The target is a DUF4325 domain-containing protein from Leptospira, or possibly one domain of it: MNETVRLSFSGTDLSSRTYGQEQRLILEKLLQNGDKVTIDLRNIESISHSFADELFAVLYSKVGEKTFSEKINFIVKSEDLVQVISDSIRYRCNLQSV

The starting design is a 78-residue minibinder: NIIFYMKFLPLPEGKKKDEKADFSFSIELINRGKLPLKVENATRKEFKESIEKYLNEKGLKFKFLSENGIVIYEEEEQ

The two are predicted to dock like this:
């Protein structure tokens, strides 16, 4: 219930929107249960903008800054991945802020 | 090899950037364990400054992102 769950993904390149949606539903359920989640991307070499949007940016907009910042942390192997994830969240937040 | 820990920083809902609030920051590093920090009655700027001081005291390298985020760097053990 209040433990940190480590979530990792198959493959080295995350580009499937459908896979992103499936993983987002898992994350949403974990957060609803009150879990903290470590998103472990150390095996991942690339992430498409569509995957990052579907999994992370949509989640951010749905659960809000407080929940996302308190419950989620990322482990990645490159600054490129940091930028893709950050850009995806920024892009969607800007679209929603009319 | 360097491990990148990324986290987005909490912002009070409906608060402006210069309004005071209570903030918390916590991150779990593979080699250091959990690093909690609570900052009360602070602006967002003061919160970020407290994080900076805290991480510097721990000897950790970091960078704030243009969004409300932070990256902390840790050397991976071989």
């Amino acid at each position: 219930m209040n433990e940190t769950v480590r979530l990792s993904f198959s493959g080295t390149d995350l580009s499937s929107r459908t896979y992103g949606q499936e993983q987002r539903l898992i994350l949403e359920k974990l957060l609803q249960n009150g879990d903290k989640v470590t998103i472990d991307l150390r095996n991942i070499e690339s992430i498409s903008h569509s995957f990052a949007d579907e999994l992370f940016a949509v989640l951010y907009s749905k659960v809000g800054e407080k929940t996302f910042s308190e419950k989620i942390n990322f482990i990645v192997k490159s600054e490129d991945l940091v930028q893709v994830i950050s850009d995806s969240i920024r892009y969607r937040c800007n679209l929603q802020s009319v | 090899n360097i491990i990148f820990y990324m986290k987005f920083l909490p912002l009070p809902e409906g608060k402006k950037k210069d309004e005071k609030a209570d903030f918390s920051f916590s991150i779990e590093l593979i080699n250091r364990g959990k690093l909690p920090l609570k900052v009360e009655n602070a602006t967002r700027k003061e919160f970020k400054e407290s994080i900076e001081k805290y991480l510097n005291e721990k000897g950790l390298k970091f960078k704030f992102l243009s969004e409300n985020g932070i990256v902390i760097y840790e050397e991976e053990e071989q």

The site combines a target strand, I72 to V76, with neighbouring helices that carry E65, F68, V82, I85 and I89. The binder's first strand runs alongside, with F4 and M6 making backbone hydrogen bonds to target V76 and F74. All structures and binding effects here are model predictions, and experiments might show something different.

## Step 1: L9N

Would the binder bind better or worse after L9N?

Prediction: Worse, apparently. This loop leucine only grazes target S69, whereas asparagine hydrogen-bonds to target E65 and makes a backbone hydrogen bond with S69. However, binder M6 loses target I85 and binder F8 loses target F74. The new polar contacts may not repay the disturbed hydrophobic packing.

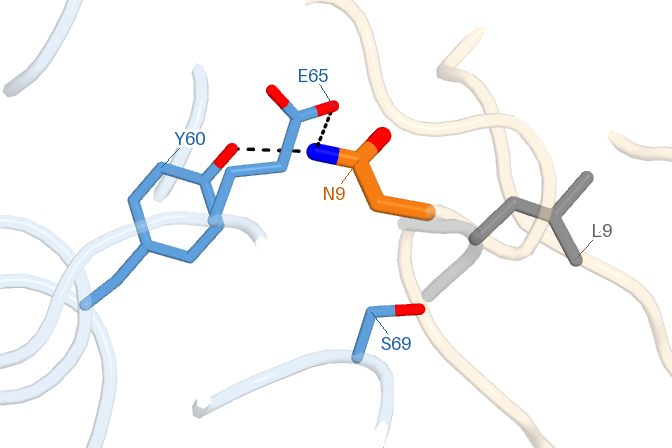
L9N near target Y60, E65 and S69, with the old side chain gray, the new one orange and target residues blue. The close-ups each come from a single predicted structure, whose polar contacts are dashed; some don't hold up in repeat predictions, and the text doesn't count them.

## Step 2: M6Y/K7A/I30D

Does the M6Y/K7A/I30D variant bind the target more tightly than the running best does?

Prediction: No, less tightly, and in a different pose. Tyrosine gives up methionine's strand pairing with target F74 and lies against Y60, F68, S86 and I89. Alanine loses lysine's hydrogen bonds to the target backbone at S69 and I72. In a loop, D30 gains a salt bridge to target K36, but the first-strand losses probably outweigh it.

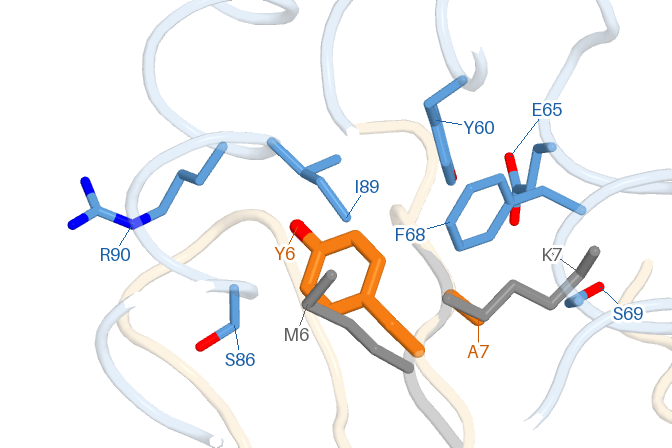
M6Y/K7A near target Y60, F68 and I89, with the old binder superimposed on the new pose.

## Step 3: F8Q/E28H/Y73R

Does F8Q/E28H/Y73R strengthen the binding of the binder to the target?

Prediction: No, binding gets weaker. In the first strand, F8 sits among target F68, F74 and I89. Glutamine trades F74 for Y60 and brings a polar amide into oily surroundings, a plausible cost. The other edits remove only glancing contacts, though their share is unknown.

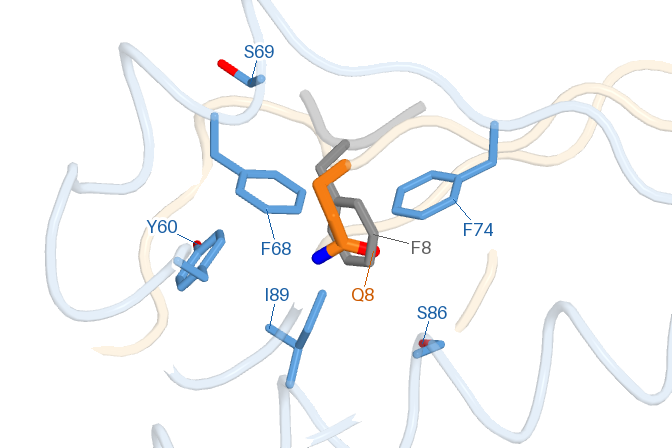
F8Q among target Y60, F68, F74 and I89.

## Step 4: I3Y/E28K/K34L

Does the I3Y/E28K/K34L variant hold on to the target more tightly?

Prediction: Seemingly not; its grip loosens. Near the start of the first strand, tyrosine rests against target R42 and I75, making more contact than isoleucine does. In the loops, K28 stays marginal and L34 removes a positive charge near target K36. These changes look harmless or helpful, so the contacts leave the loss unexplained.

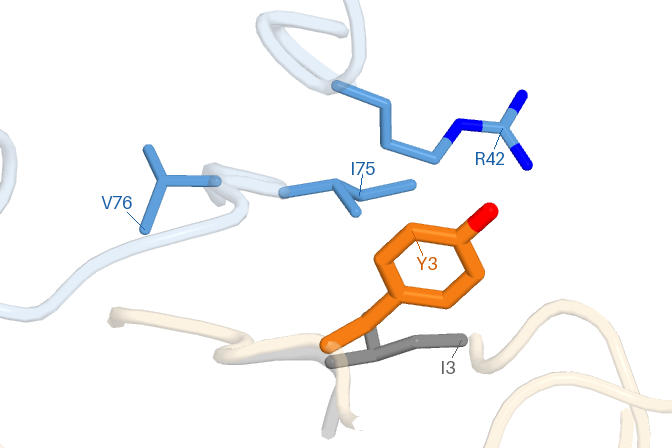
I3Y beside target R42, I75 and V76.

## Step 5: F8A/S66D/E67Q

Would you expect F8A/S66D/E67Q to destabilise the binder–target complex?

Prediction: Yes, the complex is likely destabilised, and greatly. No reliable arrangement emerges, so the new contacts are unknown. Alanine removes the ring nestled against target F68, F74 and I89, while the loop edits alter residues facing target R90, including the hydrogen-bonding S66. Any of them could contribute.

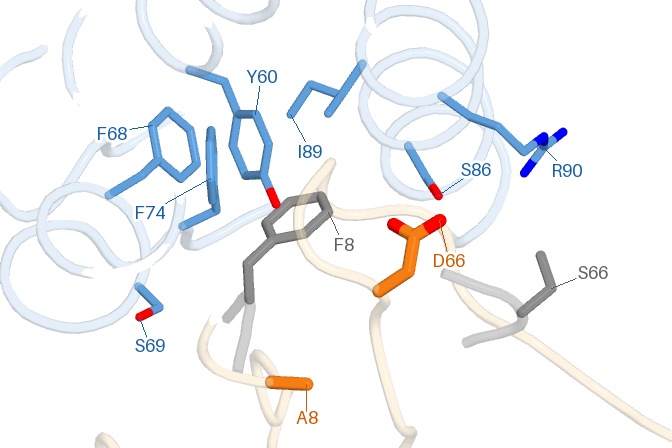
F8A/S66D superimposed on the earlier design's pose, near target F68, F74, I89 and R90.

## Step 6: P10H

Would the binder bind better or worse after P10H?

Prediction: Neither, it should be similar. The loop proline leans on target S69, while histidine hydrogen-bonds to E65 and touches K66. This looks like an even trade on a polar surface, and the running best stays.

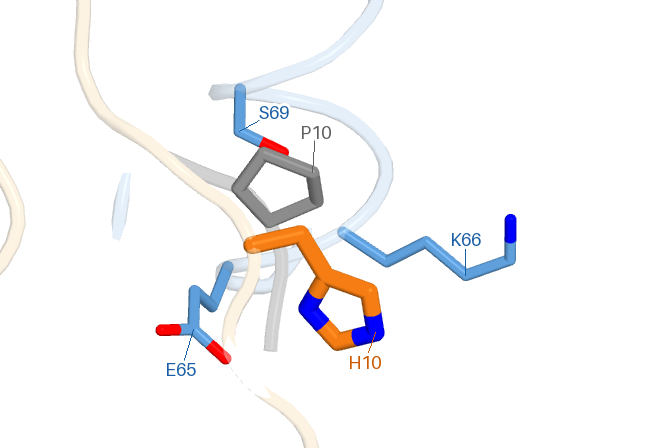
P10H near target E65, K66 and S69.

## Step 7: S26D

Does the S26D variant bind the target more tightly than the running best does?

Prediction: Yes, more tightly. Serine, in the second strand, makes no lasting contact, but aspartate forms a salt bridge with target K36. Binder K7 also gains a hydrogen bond to target N73, and binder F8 reaches target I85 and S86. The edit stands alone, and pairing opposite charges is its likeliest benefit. S26D is carried forward.

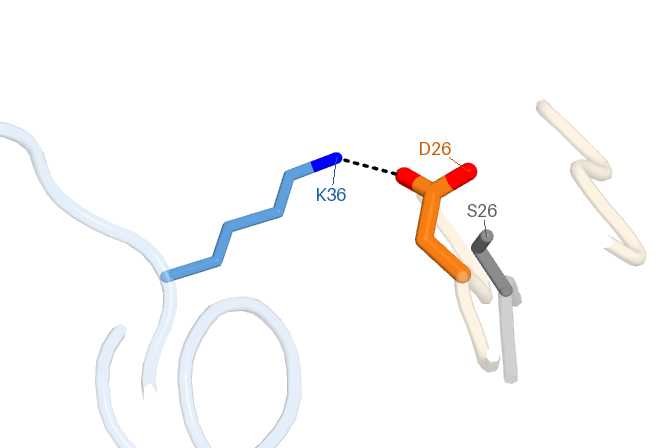
S26D beside target K36.

## Step 8: L65F

Does L65F strengthen the binding of the binder to the target?

Prediction: No, binding stays about the same. In the fourth strand, phenylalanine keeps leucine's contact with target V82 and adds S86. Meanwhile binder F8 loses S86, and binder D22 and S24 lose backbone hydrogen bonds to the target. Gains and losses may cancel, and leucine stays.

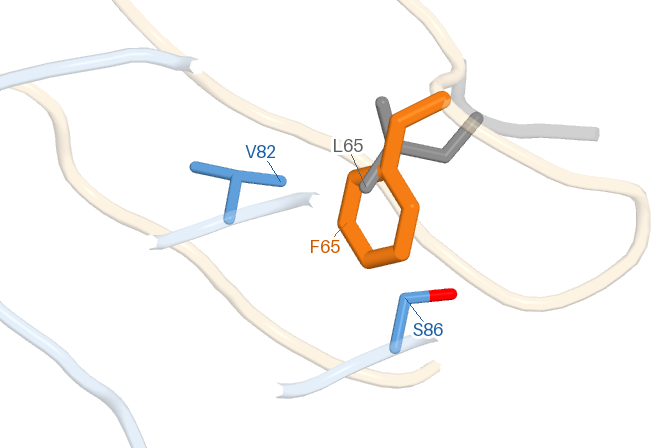
L65F against target V82 and S86.

## Step 9: F4Y/I30P/E67D

Does the F4Y/I30P/E67D variant hold on to the target more tightly?

Prediction: Seemingly not; its grip stays similar. Tyrosine preserves the first strand's contacts with target V76 through E79, and proline drops only a faint loop contact with R42. Loop D67 keeps glutamate's salt bridge to target R90 and adds a hydrogen bond to S86, but remains near the like-charged D87. The chemistry changes little, and none of these edits is kept.

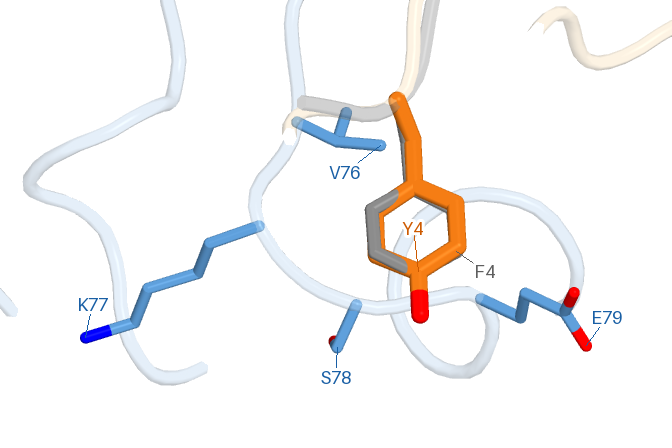
F4Y against target V76, K77, S78 and E79.

## Step 10: F4Y

Would you expect F4Y alone to destabilise the binder–target complex?

Prediction: No, complex stability likely stays the same. Both residues pair with the backbone of target V76 and cover V76 through E79. The added hydroxyl finds no evident partner, suggesting that either ring serves. F4 stays.

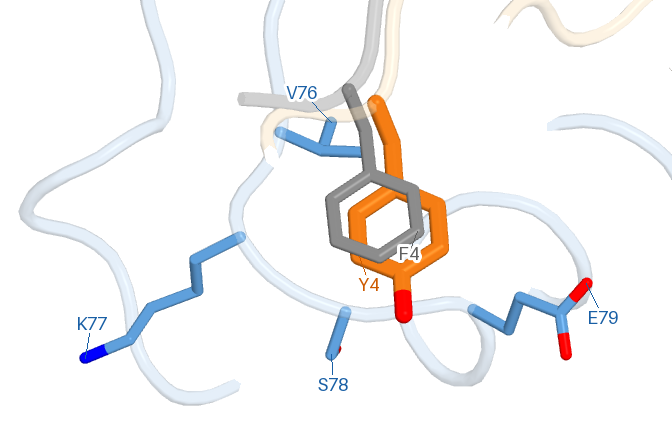
F4Y alone, beside target V76 through E79.

## Step 11: P10Y/F23Y/E67Y

Would the binder bind better or worse after P10Y/F23Y/E67Y?

Prediction: Much worse, apparently, with no dependable placement of the binder. The edits replace a loop proline touching target S69, a second-strand ring brushing E70, and the glutamate paired with R90. Tyrosine cannot make that salt bridge, and the added bulk may crowd the interface, but the causes cannot be separated.

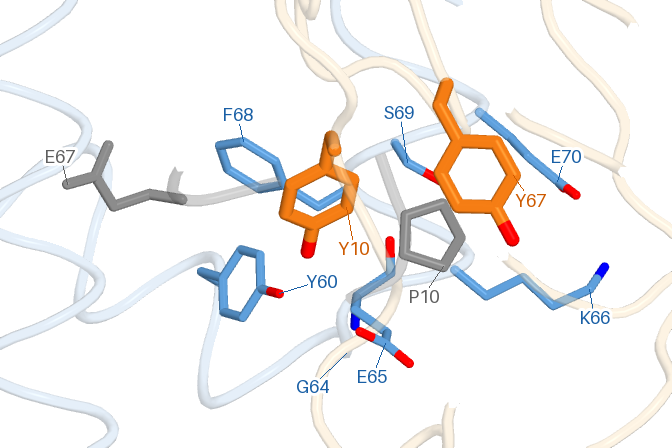
P10Y/E67Y superimposed on the earlier design's pose, with target Y60, E65, K66, F68 and S69.

## Step 12: N1S/M6L/L11N

Does the N1S/M6L/L11N variant bind the target more tightly than the running best does?

Prediction: Yes, more tightly. L6 keeps methionine's strand pairing and contacts with target F74 and V82, and restores a contact with I85. Loop N11 retains the backbone hydrogen bond to target E65, and position 1 remains uninvolved. A snugger hydrophobic fit at position 6 is plausible, though unproven in this combination. All three edits are carried forward.

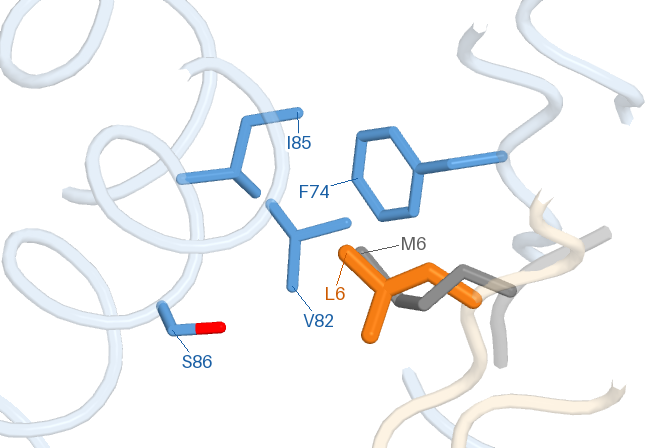
M6L among target F74, V82, I85 and S86.

## Step 13: F8L

Does F8L strengthen the binding of the binder to the target?

Prediction: No, binding gets far weaker, and the pose changes. Phenylalanine touches target F68, F74, I85, S86 and I89, whereas leucine ends up against Y60, E65 and C93. Both are hydrophobic, so this first-strand position seems to depend on shape or reach as well.

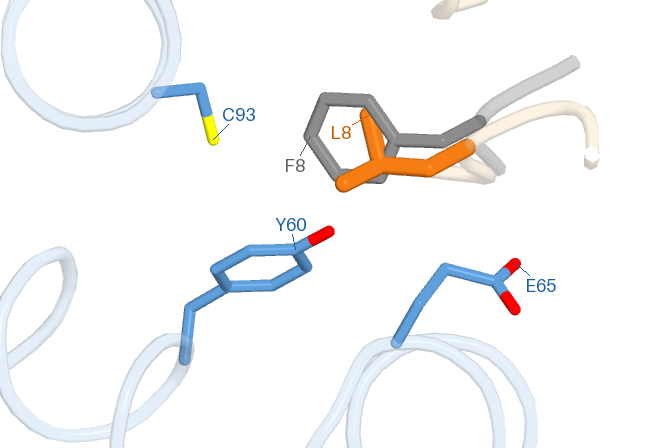
F8L near target Y60, E65 and C93, with the old binder superimposed on the new pose.

## Step 14: N11Y

Does the N11Y variant hold on to the target more tightly?

Prediction: Seemingly not; its grip loosens. The loop's backbone hydrogen bond to target E65 disappears, and tyrosine merely skims K66. Binder F8 also slips off target I85 and S86. The bulky ring may reposition the loop and the strand before it.

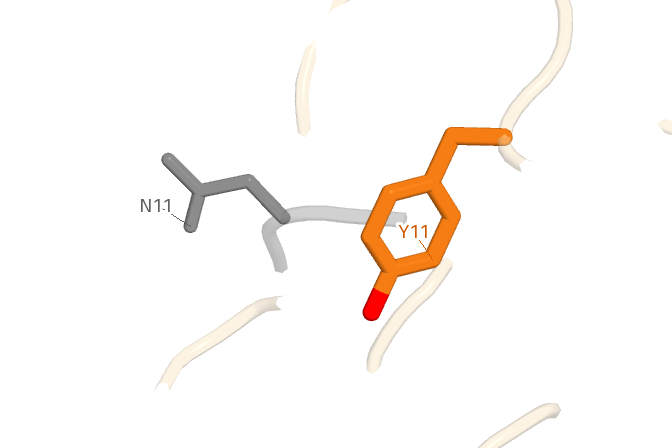
N11Y with the old binder superimposed on the new pose, and no target residue near enough to draw.

## Step 15: A21T/I27Q/I30R

Would you expect A21T/I27Q/I30R to destabilise the binder–target complex?

Prediction: Yes, the complex is likely destabilised. Position 21, in the second strand, makes no persistent contact either way. In the following loop, glutamine loosens isoleucine's contact with target N73, and arginine puts a positive charge beside target R42, where isoleucine had rested. Repulsion and poorer packing may both contribute.

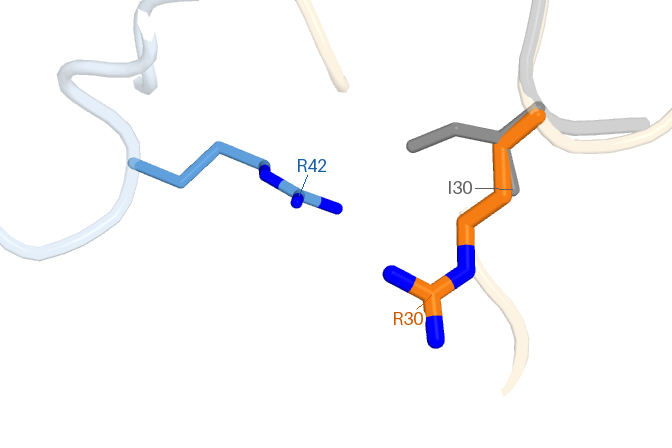
I30R beside target R42.

## Step 16: F8G

Would the binder bind better or worse after F8G?

Prediction: Worse, apparently, and the binder sits differently. Glycine has no side chain to offer the patch around target F68 and I89, and makes only a backbone hydrogen bond to E65. The contacts do not explain why the loss is milder than with leucine, but size alone clearly does not set the order.

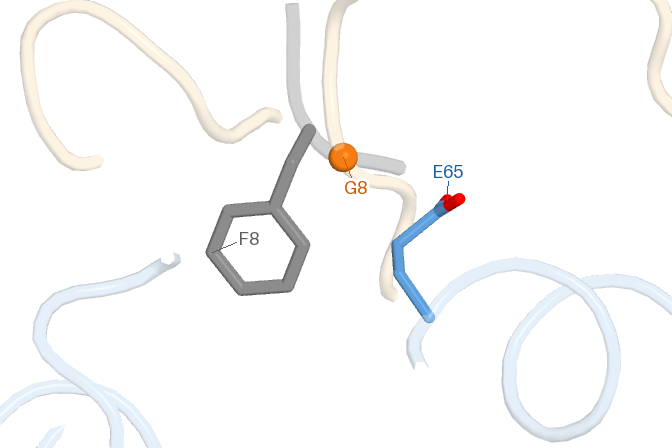
F8G near target E65, with the old binder superimposed on the new pose.

## Step 17: R44K

Does the R44K variant bind the target more tightly than the running best does?

Prediction: No, less tightly. From the binder's helix, arginine forms a salt bridge with target E65, while lysine finds no stable partner. Binder D22 and F23 also lose target K66. The charge is unchanged, so arginine's longer reach and broader hydrogen-bonding group probably matter.

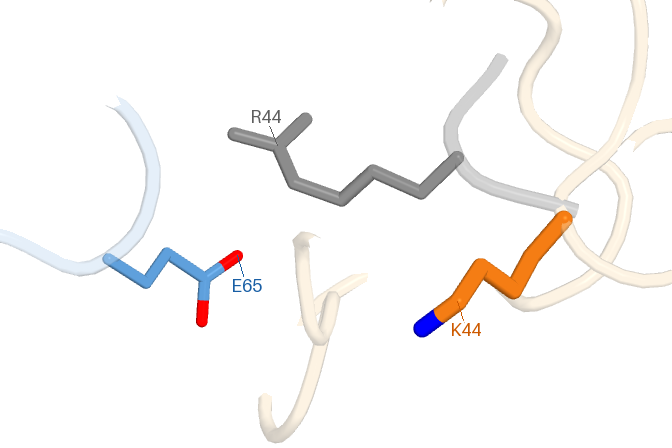
R44K near target E65.

## Step 18: F8M/N11D/S24L

Does F8M/N11D/S24L strengthen the binding of the binder to the target?

Prediction: Yes, it strengthens binding. Methionine keeps target F68, S86 and I89, gives up F74 and I85, and adds a backbone hydrogen bond with S69. Its flexible, unbranched chain may fit where leucine's does not. D11 preserves the backbone bond to target E65, and second-strand L24 settles against E70, which serine hardly reaches. No edit can take sole credit, and all three are carried forward.

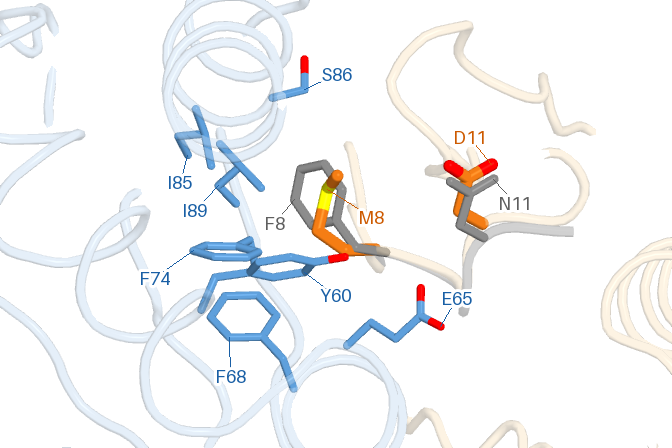
F8M/N11D near target E65, F68, S86 and I89.

## Step 19: L6Q/K7E/I27F

Does the L6Q/K7E/I27F variant hold on to the target more tightly?

Prediction: Seemingly not; its grip loosens greatly. Glutamine loses the pairing with target F74 and the hydrophobic contacts with V82 and I85. Glutamate loses lysine's hydrogen bonds to S69, I72 and N73, although loop F27 still touches N73. The pose shifts, with binder I3 replacing F4 opposite target V76. The first-strand edits probably knock the pairing out of register.

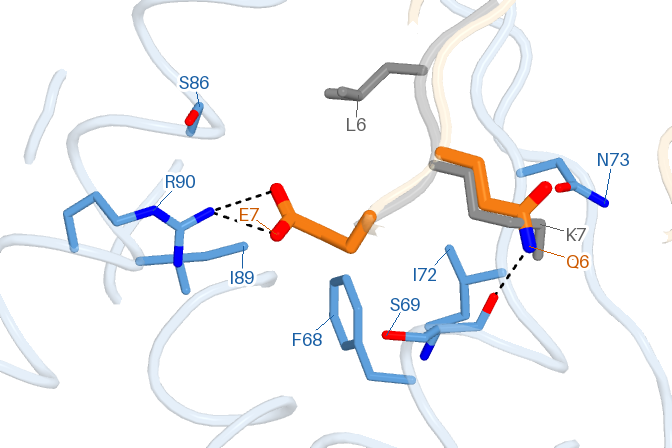
L6Q/K7E near target F68, S69, I72 and N73.

## What this target wants

The best design overall comes from step 18 and is predicted to bind far better than the start. It carries N1S/M6L/F8M/L11D/S24L/S26D: SIIFYLKMLPDPEGKKKDEKADFLFDIELINRGKLPLKVENATRKEFKESIEKYLNEKGLKFKFLSENGIVIYEEEEQ

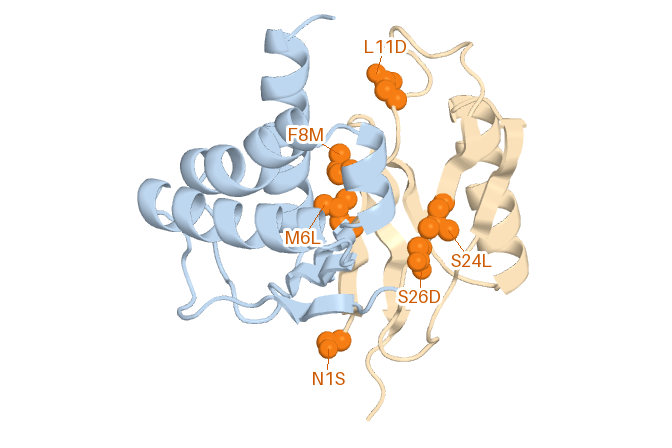
The final complex, with the target pale blue, the binder pale orange and side chains that differ from the start as orange spheres.

The predictions favor a first strand that pairs with target F74 and V76. On the binder, position 4 accepts phenylalanine or tyrosine. Position 6 suits leucine or methionine against target F74, V82 and I85, and K7 supplies hydrogen bonds around target S69 to N73. Position 8 suits phenylalanine or methionine against target F68 and I89.

Around this core, the predictions favor aspartate at binder position 26 facing target K36, and arginine at 44 facing target E65, both supported by single edits. The best design also has an acid at 67 facing target R90, K63 facing target E79, L24 against target E70, and a compact polar residue at 11 that keeps the backbone bond to target E65.

The predictions argue against leucine or glycine at binder position 8, asparagine at 9, tyrosine at 11 and lysine at 44. With less certainty, because the edits come in groups, they also disfavor glutamine or alanine at 8, tyrosine or glutamine at 6, removing K7, and a positive charge beside target R42.